Researcher: The target is a DUF2249 domain-containing protein from Aquabacterium sp.

Target sequence: MSELSTGGLLDVRHLRPHERHAVILASFDALAEGQAIEVVSDHQPVALYHQFASIRRDQFRWESVECGPQVWRVRIQRQDGSFA

Starting minibinder: SPAEMQREYDNRQIPGAVGIFLEKAEKAKTEAELRKIADDLLAERKKKVSPEGYATAKQVLEEFFSDAVGFLRDRQAAANQ

Modeller: Everything said here about structures and binding comes from computational prediction, not measurement.

Researcher: The first candidate is Asp67→Ala, in the binder's third helix, where the aspartate rests against target His18. How does it compare with the starting design, our reference?

Modeller: It is a far poorer predicted binder, with no reliable placement on the target. Alanine removes the carboxylate, so its charge or shape probably matters beside His18, more than that modest contact suggests.

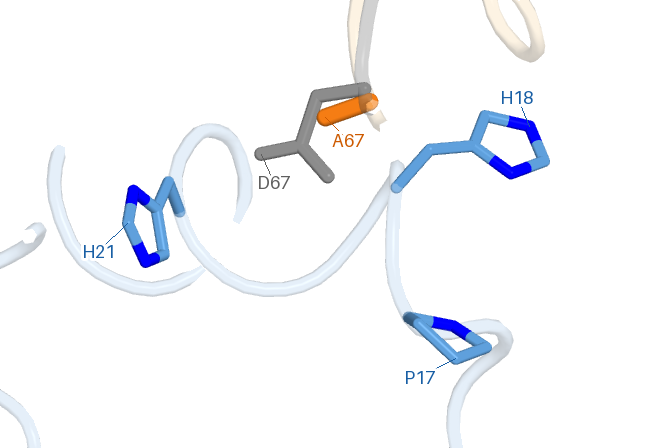
Asp67→Ala overlaid on the reference pose near target Pro17, His18 and His21, with the old side chain gray, the new one orange and target residues blue. The close-ups each come from a single predicted structure, whose polar contacts are dashed; the text counts only contacts that most of the models share.

Researcher: What about Phe64→His/Phe71→Gln, in the same helix? Phe64 lies against target His21, Ala47 and Gln51, and Phe71 against target His18.

Modeller: The calculation favors it, and it becomes the reference. Binder His64 still touches target Ala47 and Gln51 and hydrogen-bonds to the Ala47 backbone. Binder Gln71 stays against target His18 and hydrogen-bonds to its backbone. Elsewhere, binder Val18 gains contact with target His50 and binder Asp74 packs more against His18, while binder Glu63 loses its hydrogen bond to target His21. Polar side chains may suit these sites because they can pair with backbone groups, which phenylalanine's ring cannot, but neither substitution can be credited alone.

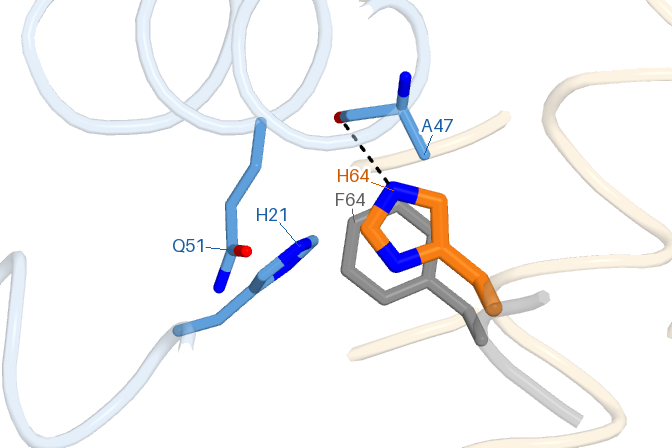
Phe64→His beside target His21, Ala47 and Gln51.

Researcher: Next is Val60→Thr/Asp67→Asn. Val60, also in the third helix, sits against target Val46, Ala47 and His50, and Asp67 against target His18.

Modeller: This is strongly disfavored by the calculation. Neither new residue keeps a stable contact with the target. The shapes hardly change, so chemistry is the likely cause: a hydroxyl facing a largely nonpolar patch, the lost charge at 67, or both.

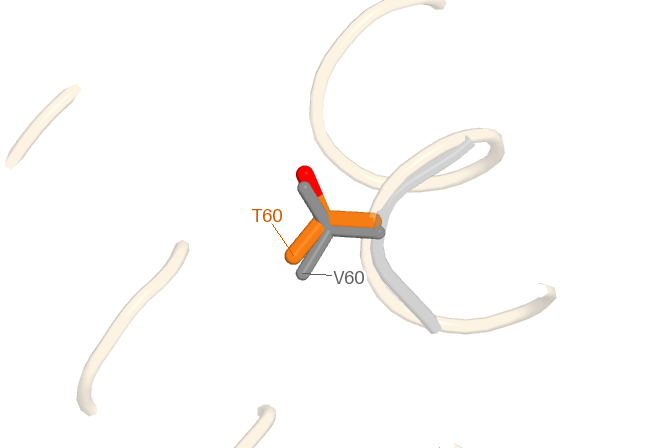
Val60→Thr, with the earlier binder overlaid on the new pose and no target residue near enough to draw.

Researcher: And Val18→Gln/Asp67→Phe? Val18, in the binder's first helix, touches target His50 and Gln51, while Asp67 meets target His18.

Modeller: The result is a much poorer predicted binder, whose position on the target is uncertain. Glutamine is longer and more polar than valine, and phenylalanine replaces a small acid with a bulky ring. Either could be responsible.

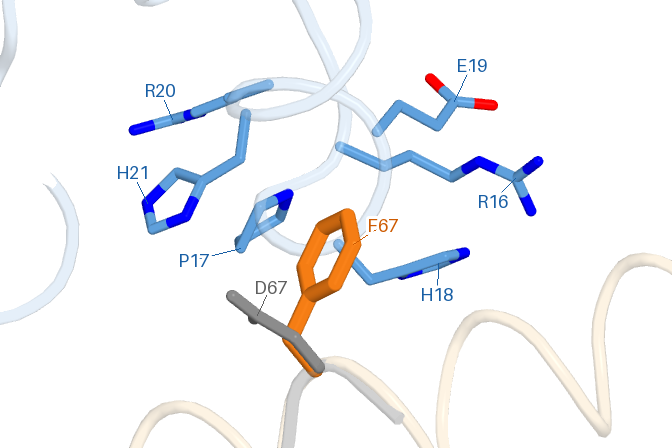
Asp67→Phe overlaid on the reference pose, near target residues Arg16 through His21.

Researcher: Val18→Ala/Leu22→Tyr changes neighboring turns of the first helix. Val18 contacts target His50 and Gln51, and Leu22 also leans on Gln51.

Modeller: The calculation disfavors it heavily and finds no dependable binding arrangement. Alanine may leave a gap, or tyrosine may crowd target Gln51; the pair does not tell us which.

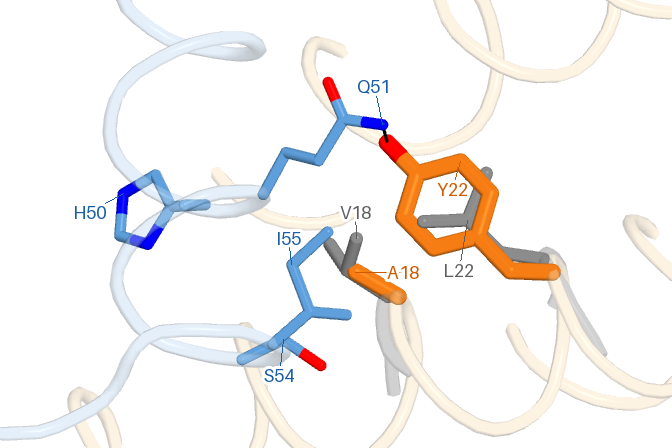
Val18→Ala/Leu22→Tyr near target His50, Gln51, Ser54 and Ile55.

Researcher: How does Val60→Tyr/His64→Asn fare? Val60 covers target Val46, Ala47 and His50, while His64 touches target Ala47 and Gln51 and bonds to the Ala47 backbone.

Modeller: It is a far poorer predicted binder, again without a trustworthy pose. Tyrosine may be too large for valine's place against the target helix, and asparagine may not reproduce the histidine ring's packing.

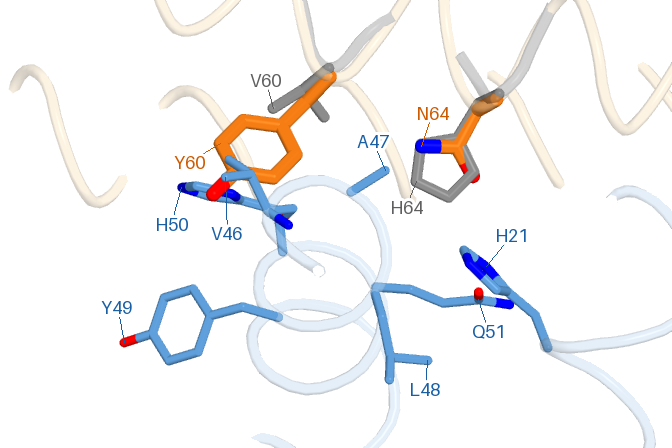
Val60→Tyr/His64→Asn overlaid on the reference pose, near target His21 and Val46 through Gln51.

Researcher: Then Pro15→Phe, in the first helix. The proline nestles against target His50, Ala53 and Ser54, with a backbone hydrogen bond to Ser54.

Modeller: Phenylalanine is sharply disfavored by the calculation, which cannot place the binder with confidence. The helices approach closely here, so there is probably no room for a large aromatic side chain.

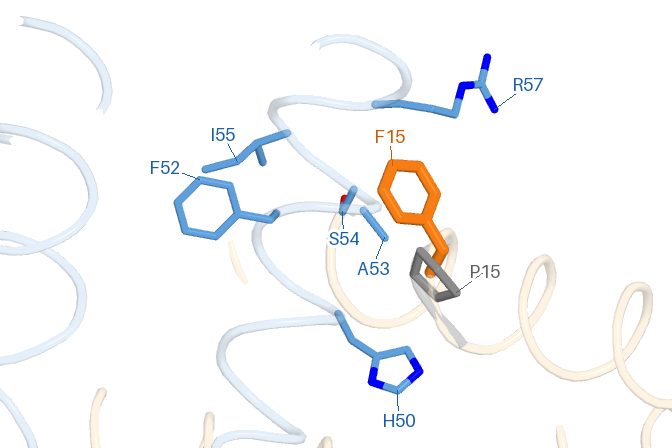
Pro15→Phe overlaid on the reference pose, near target His50, Ala53, Ser54 and Arg57.

Researcher: Consider Glu63→Trp/Asp67→Gln. Glu63, in the third helix, hydrogen-bonds to target His43 and touches Ala47, and Asp67 lies beside target His18.

Modeller: That makes a much poorer predicted binder, with no convincing complex. It removes two acids from a histidine-rich part of the target and adds a bulky ring. Lost polar pairing and crowding are both plausible causes.

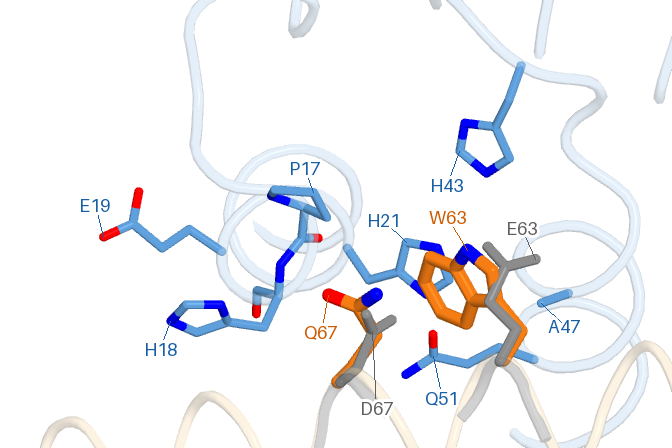
Glu63→Trp/Asp67→Gln overlaid on the reference pose, near target His18, His21, His43 and Ala47.

Researcher: What does Val18→Ile do, at the valine that meets target His50 and Gln51?

Modeller: It is strongly disfavored by the calculation. Isoleucine only grazes target His50, Gln51 and Ser54. It is just one carbon larger and similarly nonpolar, which suggests a tight requirement for shape at this position.

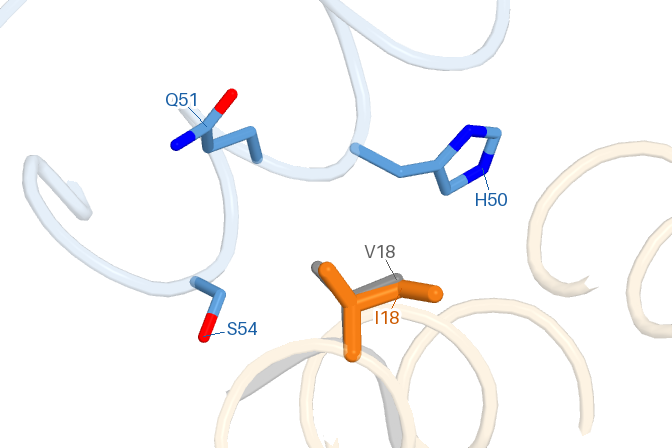
Val18→Ile beside target His50, Gln51 and Ser54.

Researcher: Now Asp74→Glu, late in the third helix. The aspartate forms a salt bridge with target Arg16, hydrogen-bonds to and packs against target His18, and sits near the like-charged target Glu19.

Modeller: Glutamate gives a poorer predicted binder. The salt bridge, hydrogen bond and nearby like charge remain, but the packing against His18 goes. The shorter acid may simply fit more snugly.

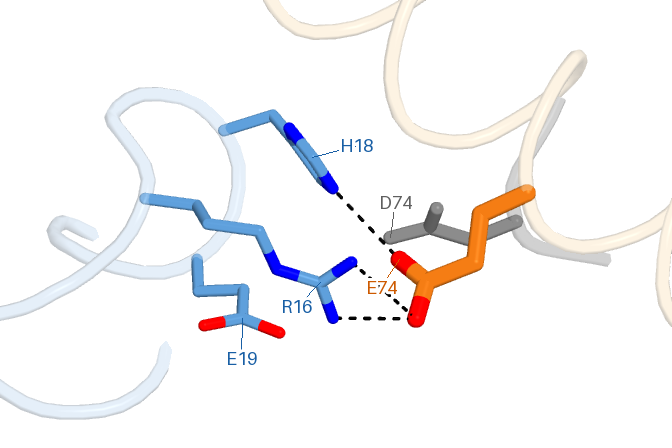
Asp74→Glu beside target Arg16, His18 and Glu19.

Researcher: What of Gln59→Ile/Asp67→Trp? Gln59, in the third helix, only brushes target Val46, and Asp67 contacts target His18.

Modeller: The calculation disfavors this by a wide margin, and no credible pose emerges. I suspect the tryptophan, since every candidate so far that replaces Asp67 fares badly, but the isoleucine cannot be cleared.

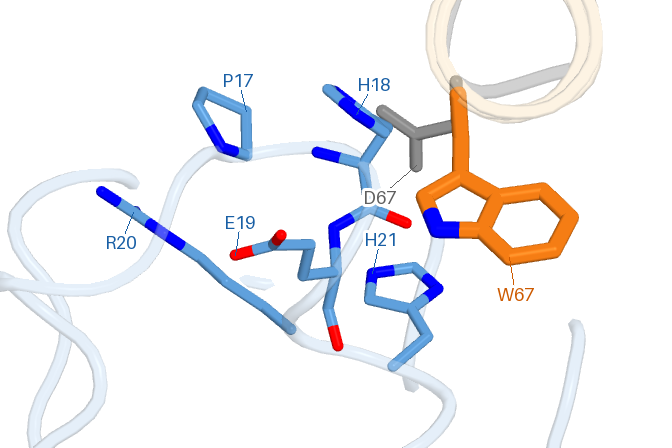
Asp67→Trp overlaid on the reference pose, near target residues Pro17 through His21.

Researcher: Next, Pro15→Ser, at the proline that touches target His50, Ala53 and Ser54 and bonds to Ser54 through its backbone.

Modeller: Serine yields a better predicted binder, and this is the new reference. It hydrogen-bonds to target His50, while keeping the Ala53 contact and the backbone bond to Ser54. Binder Asn11 now settles against His50 too. Serine is apparently small enough for the space, and offers a hydroxyl that proline lacks.

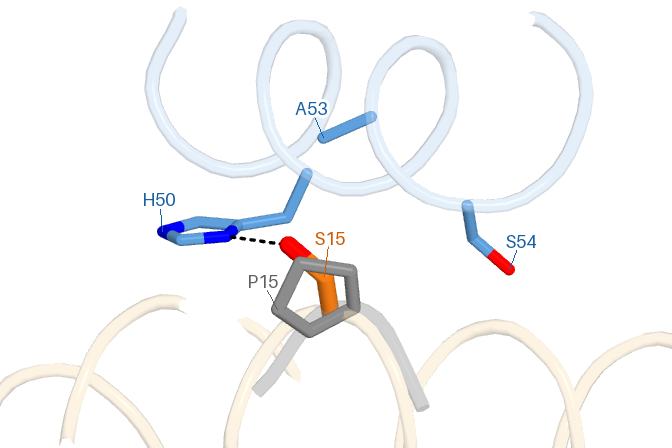
Pro15→Ser beside target His50, Ala53 and Ser54.

Researcher: Asp74→Lys reverses the charge of a residue that pairs with target Arg16 and His18 and lies near target Glu19. What happens?

Modeller: It is disfavored by the calculation. Lysine forms a salt bridge with Glu19 but gives up the interactions with Arg16 and His18. Those seem to be worth more than turning the nearby repulsion into an attraction.

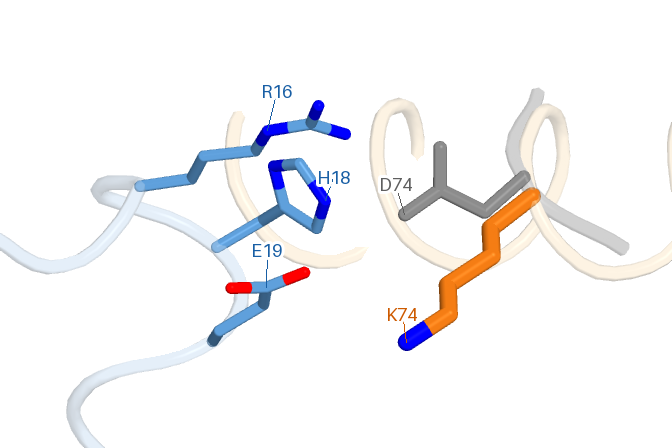
Asp74→Lys beside target Arg16, His18 and Glu19.

Researcher: And Gly19→Glu/Gly70→Glu? Gly19, in the first helix, makes a backbone hydrogen bond to target Ser54. Gly70, in the third, scarcely reaches target His18.

Modeller: Together they make a far poorer predicted binder. Binder Glu70 does rest against target His18, but binder Glu19 hardly meets target Ser54. Binder Ser15 loses its backbone bond to Ser54, binder Val18 its contact with target Gln51, and binder Gln71 its bond to the His18 backbone. Adding side chains at either site may push the helices off their seat.

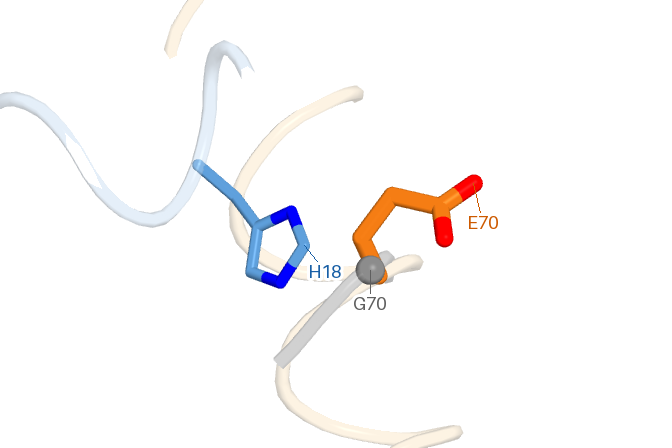
Gly70→Glu beside target His18.

Researcher: Take Ser15→Thr/Gln71→Asn. Ser15 hydrogen-bonds to target His50 and Ser54 and touches Ala53, while Gln71 lies against target His18 and bonds to its backbone.

Modeller: The calculation rates it about level, so the reference stays. Threonine keeps the His50 bond and touches Ala53 and Ser54, though the backbone bond to Ser54 is gone. The shorter asparagine barely reaches His18, and binder Glu63 regains its bond to target His21. Both substitutions may be tolerated, or their effects may cancel.

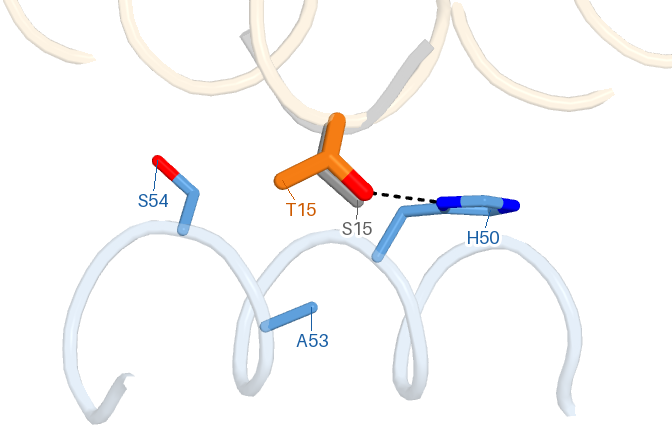
Ser15→Thr beside target His50, Ala53 and Ser54.

Researcher: How about Asn11→Thr/Val60→Met? Asn11, in the first helix, touches target His50, and Val60 touches target Val46, Ala47 and His50.

Modeller: This is a much poorer predicted binder, with no reliable docking arrangement. Methionine is nonpolar but longer than valine and may not fit. Val60 has only been replaced alongside other residues, though, so its importance remains an inference.

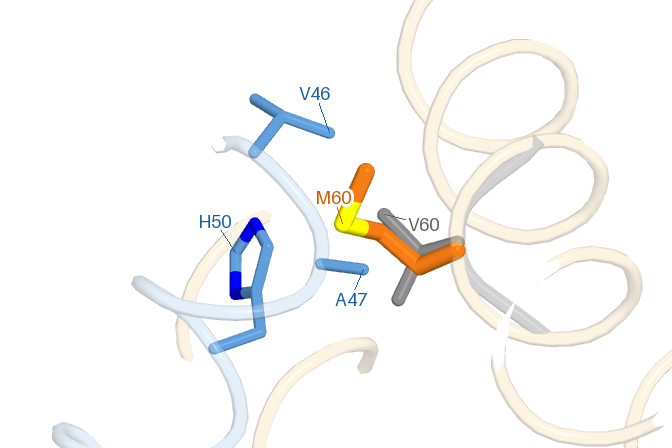
Val60→Met overlaid on the reference pose, near target Val46, Ala47 and His50.

Researcher: Then Asp39→Asn/Gln71→Ser. Asp39, in the second helix, has no lasting contact with the target, while Gln71 packs against target His18 and bonds to its backbone.

Modeller: It is neither favored nor disfavored by the calculation, and is not carried forward. Binder Asn39 also makes no stable contact, and binder Ser71 only skims His18. Along with the asparagine result, this suggests that Gln71's hydrogen bond is dispensable.

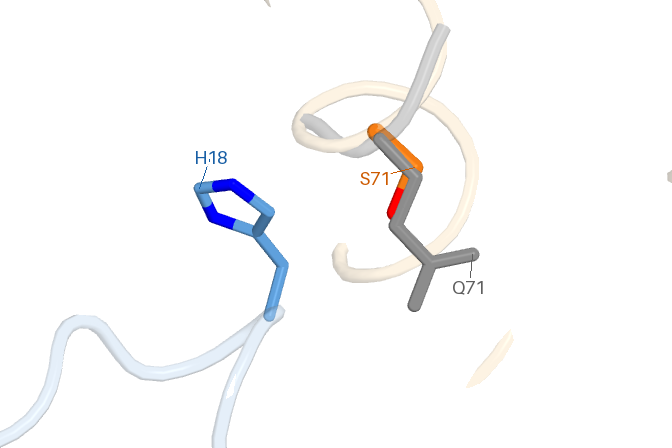
Gln71→Ser beside target His18.

Researcher: What about Gly70→Tyr, where the glycine makes only glancing contact with target His18?

Modeller: The calculation disfavors it. Tyrosine packs against His18, but hydrogen bonds disappear between binder Ser15 and target Ser54, binder Glu63 and target His43, and binder Gln71 and the His18 backbone. The added bulk probably shifts the whole binder, costing more than the local contact gains.

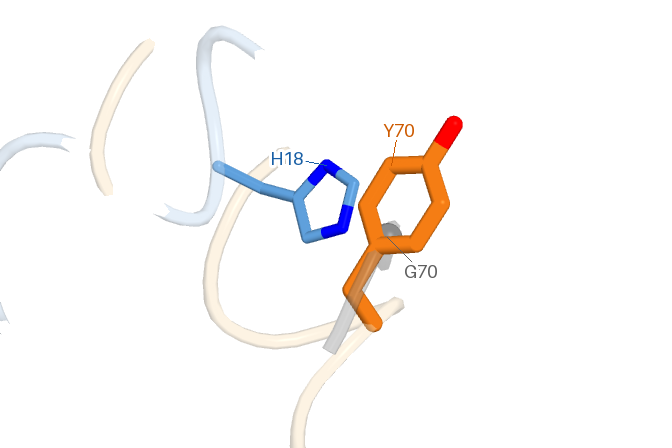
Gly70→Tyr beside target His18.

Researcher: Which design comes out best overall?

Modeller: The one carrying Pro15→Ser/Phe64→His/Phe71→Gln. It is a far better predicted binder than the starting design, and its interface is modelled with confidence.

Final sequence: SPAEMQREYDNRQISGAVGIFLEKAEKAKTEAELRKIADDLLAERKKKVSPEGYATAKQVLEEHFSDAVGQLRDRQAAANQ

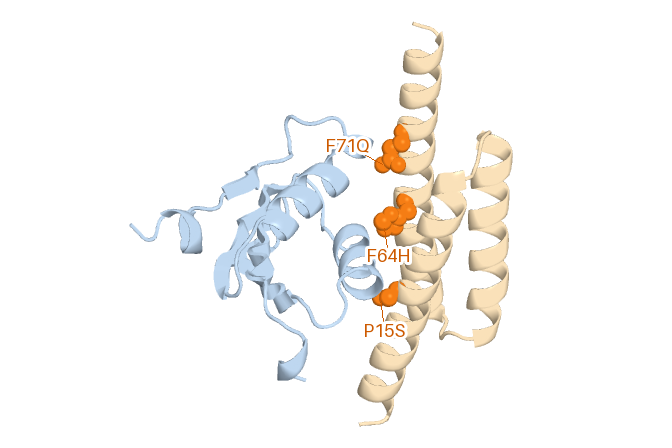
The final complex, with the target pale blue, the binder pale orange and side chains that differ from the start as orange spheres.

Researcher: So what does this target want from a binder?

Modeller: The predictions favor compact side chains against the target helix spanning Val46 to Ser54. On the binder, that means a small hydroxyl-bearing residue at 15 to pair with target His50, valine at 18, and probably valine at 60. Binder Asn11, Ile14 and Leu22 complete the packing around target His50 and Gln51.

Along the binder's third helix, they favor polar residues: Glu63 toward target His43, His64 toward the target Ala47 backbone, Asp67 beside target His18, and Asp74 bridging to target Arg16. Binder position 71 appears to accept several polar side chains.

They argue against replacing Asp67, lengthening or reversing the acid at 74, and adding bulk at binder positions 15, 18 and 70, and probably at 19 and 60. In these models, a new contact is not worth having if it disturbs the close fit of the rest.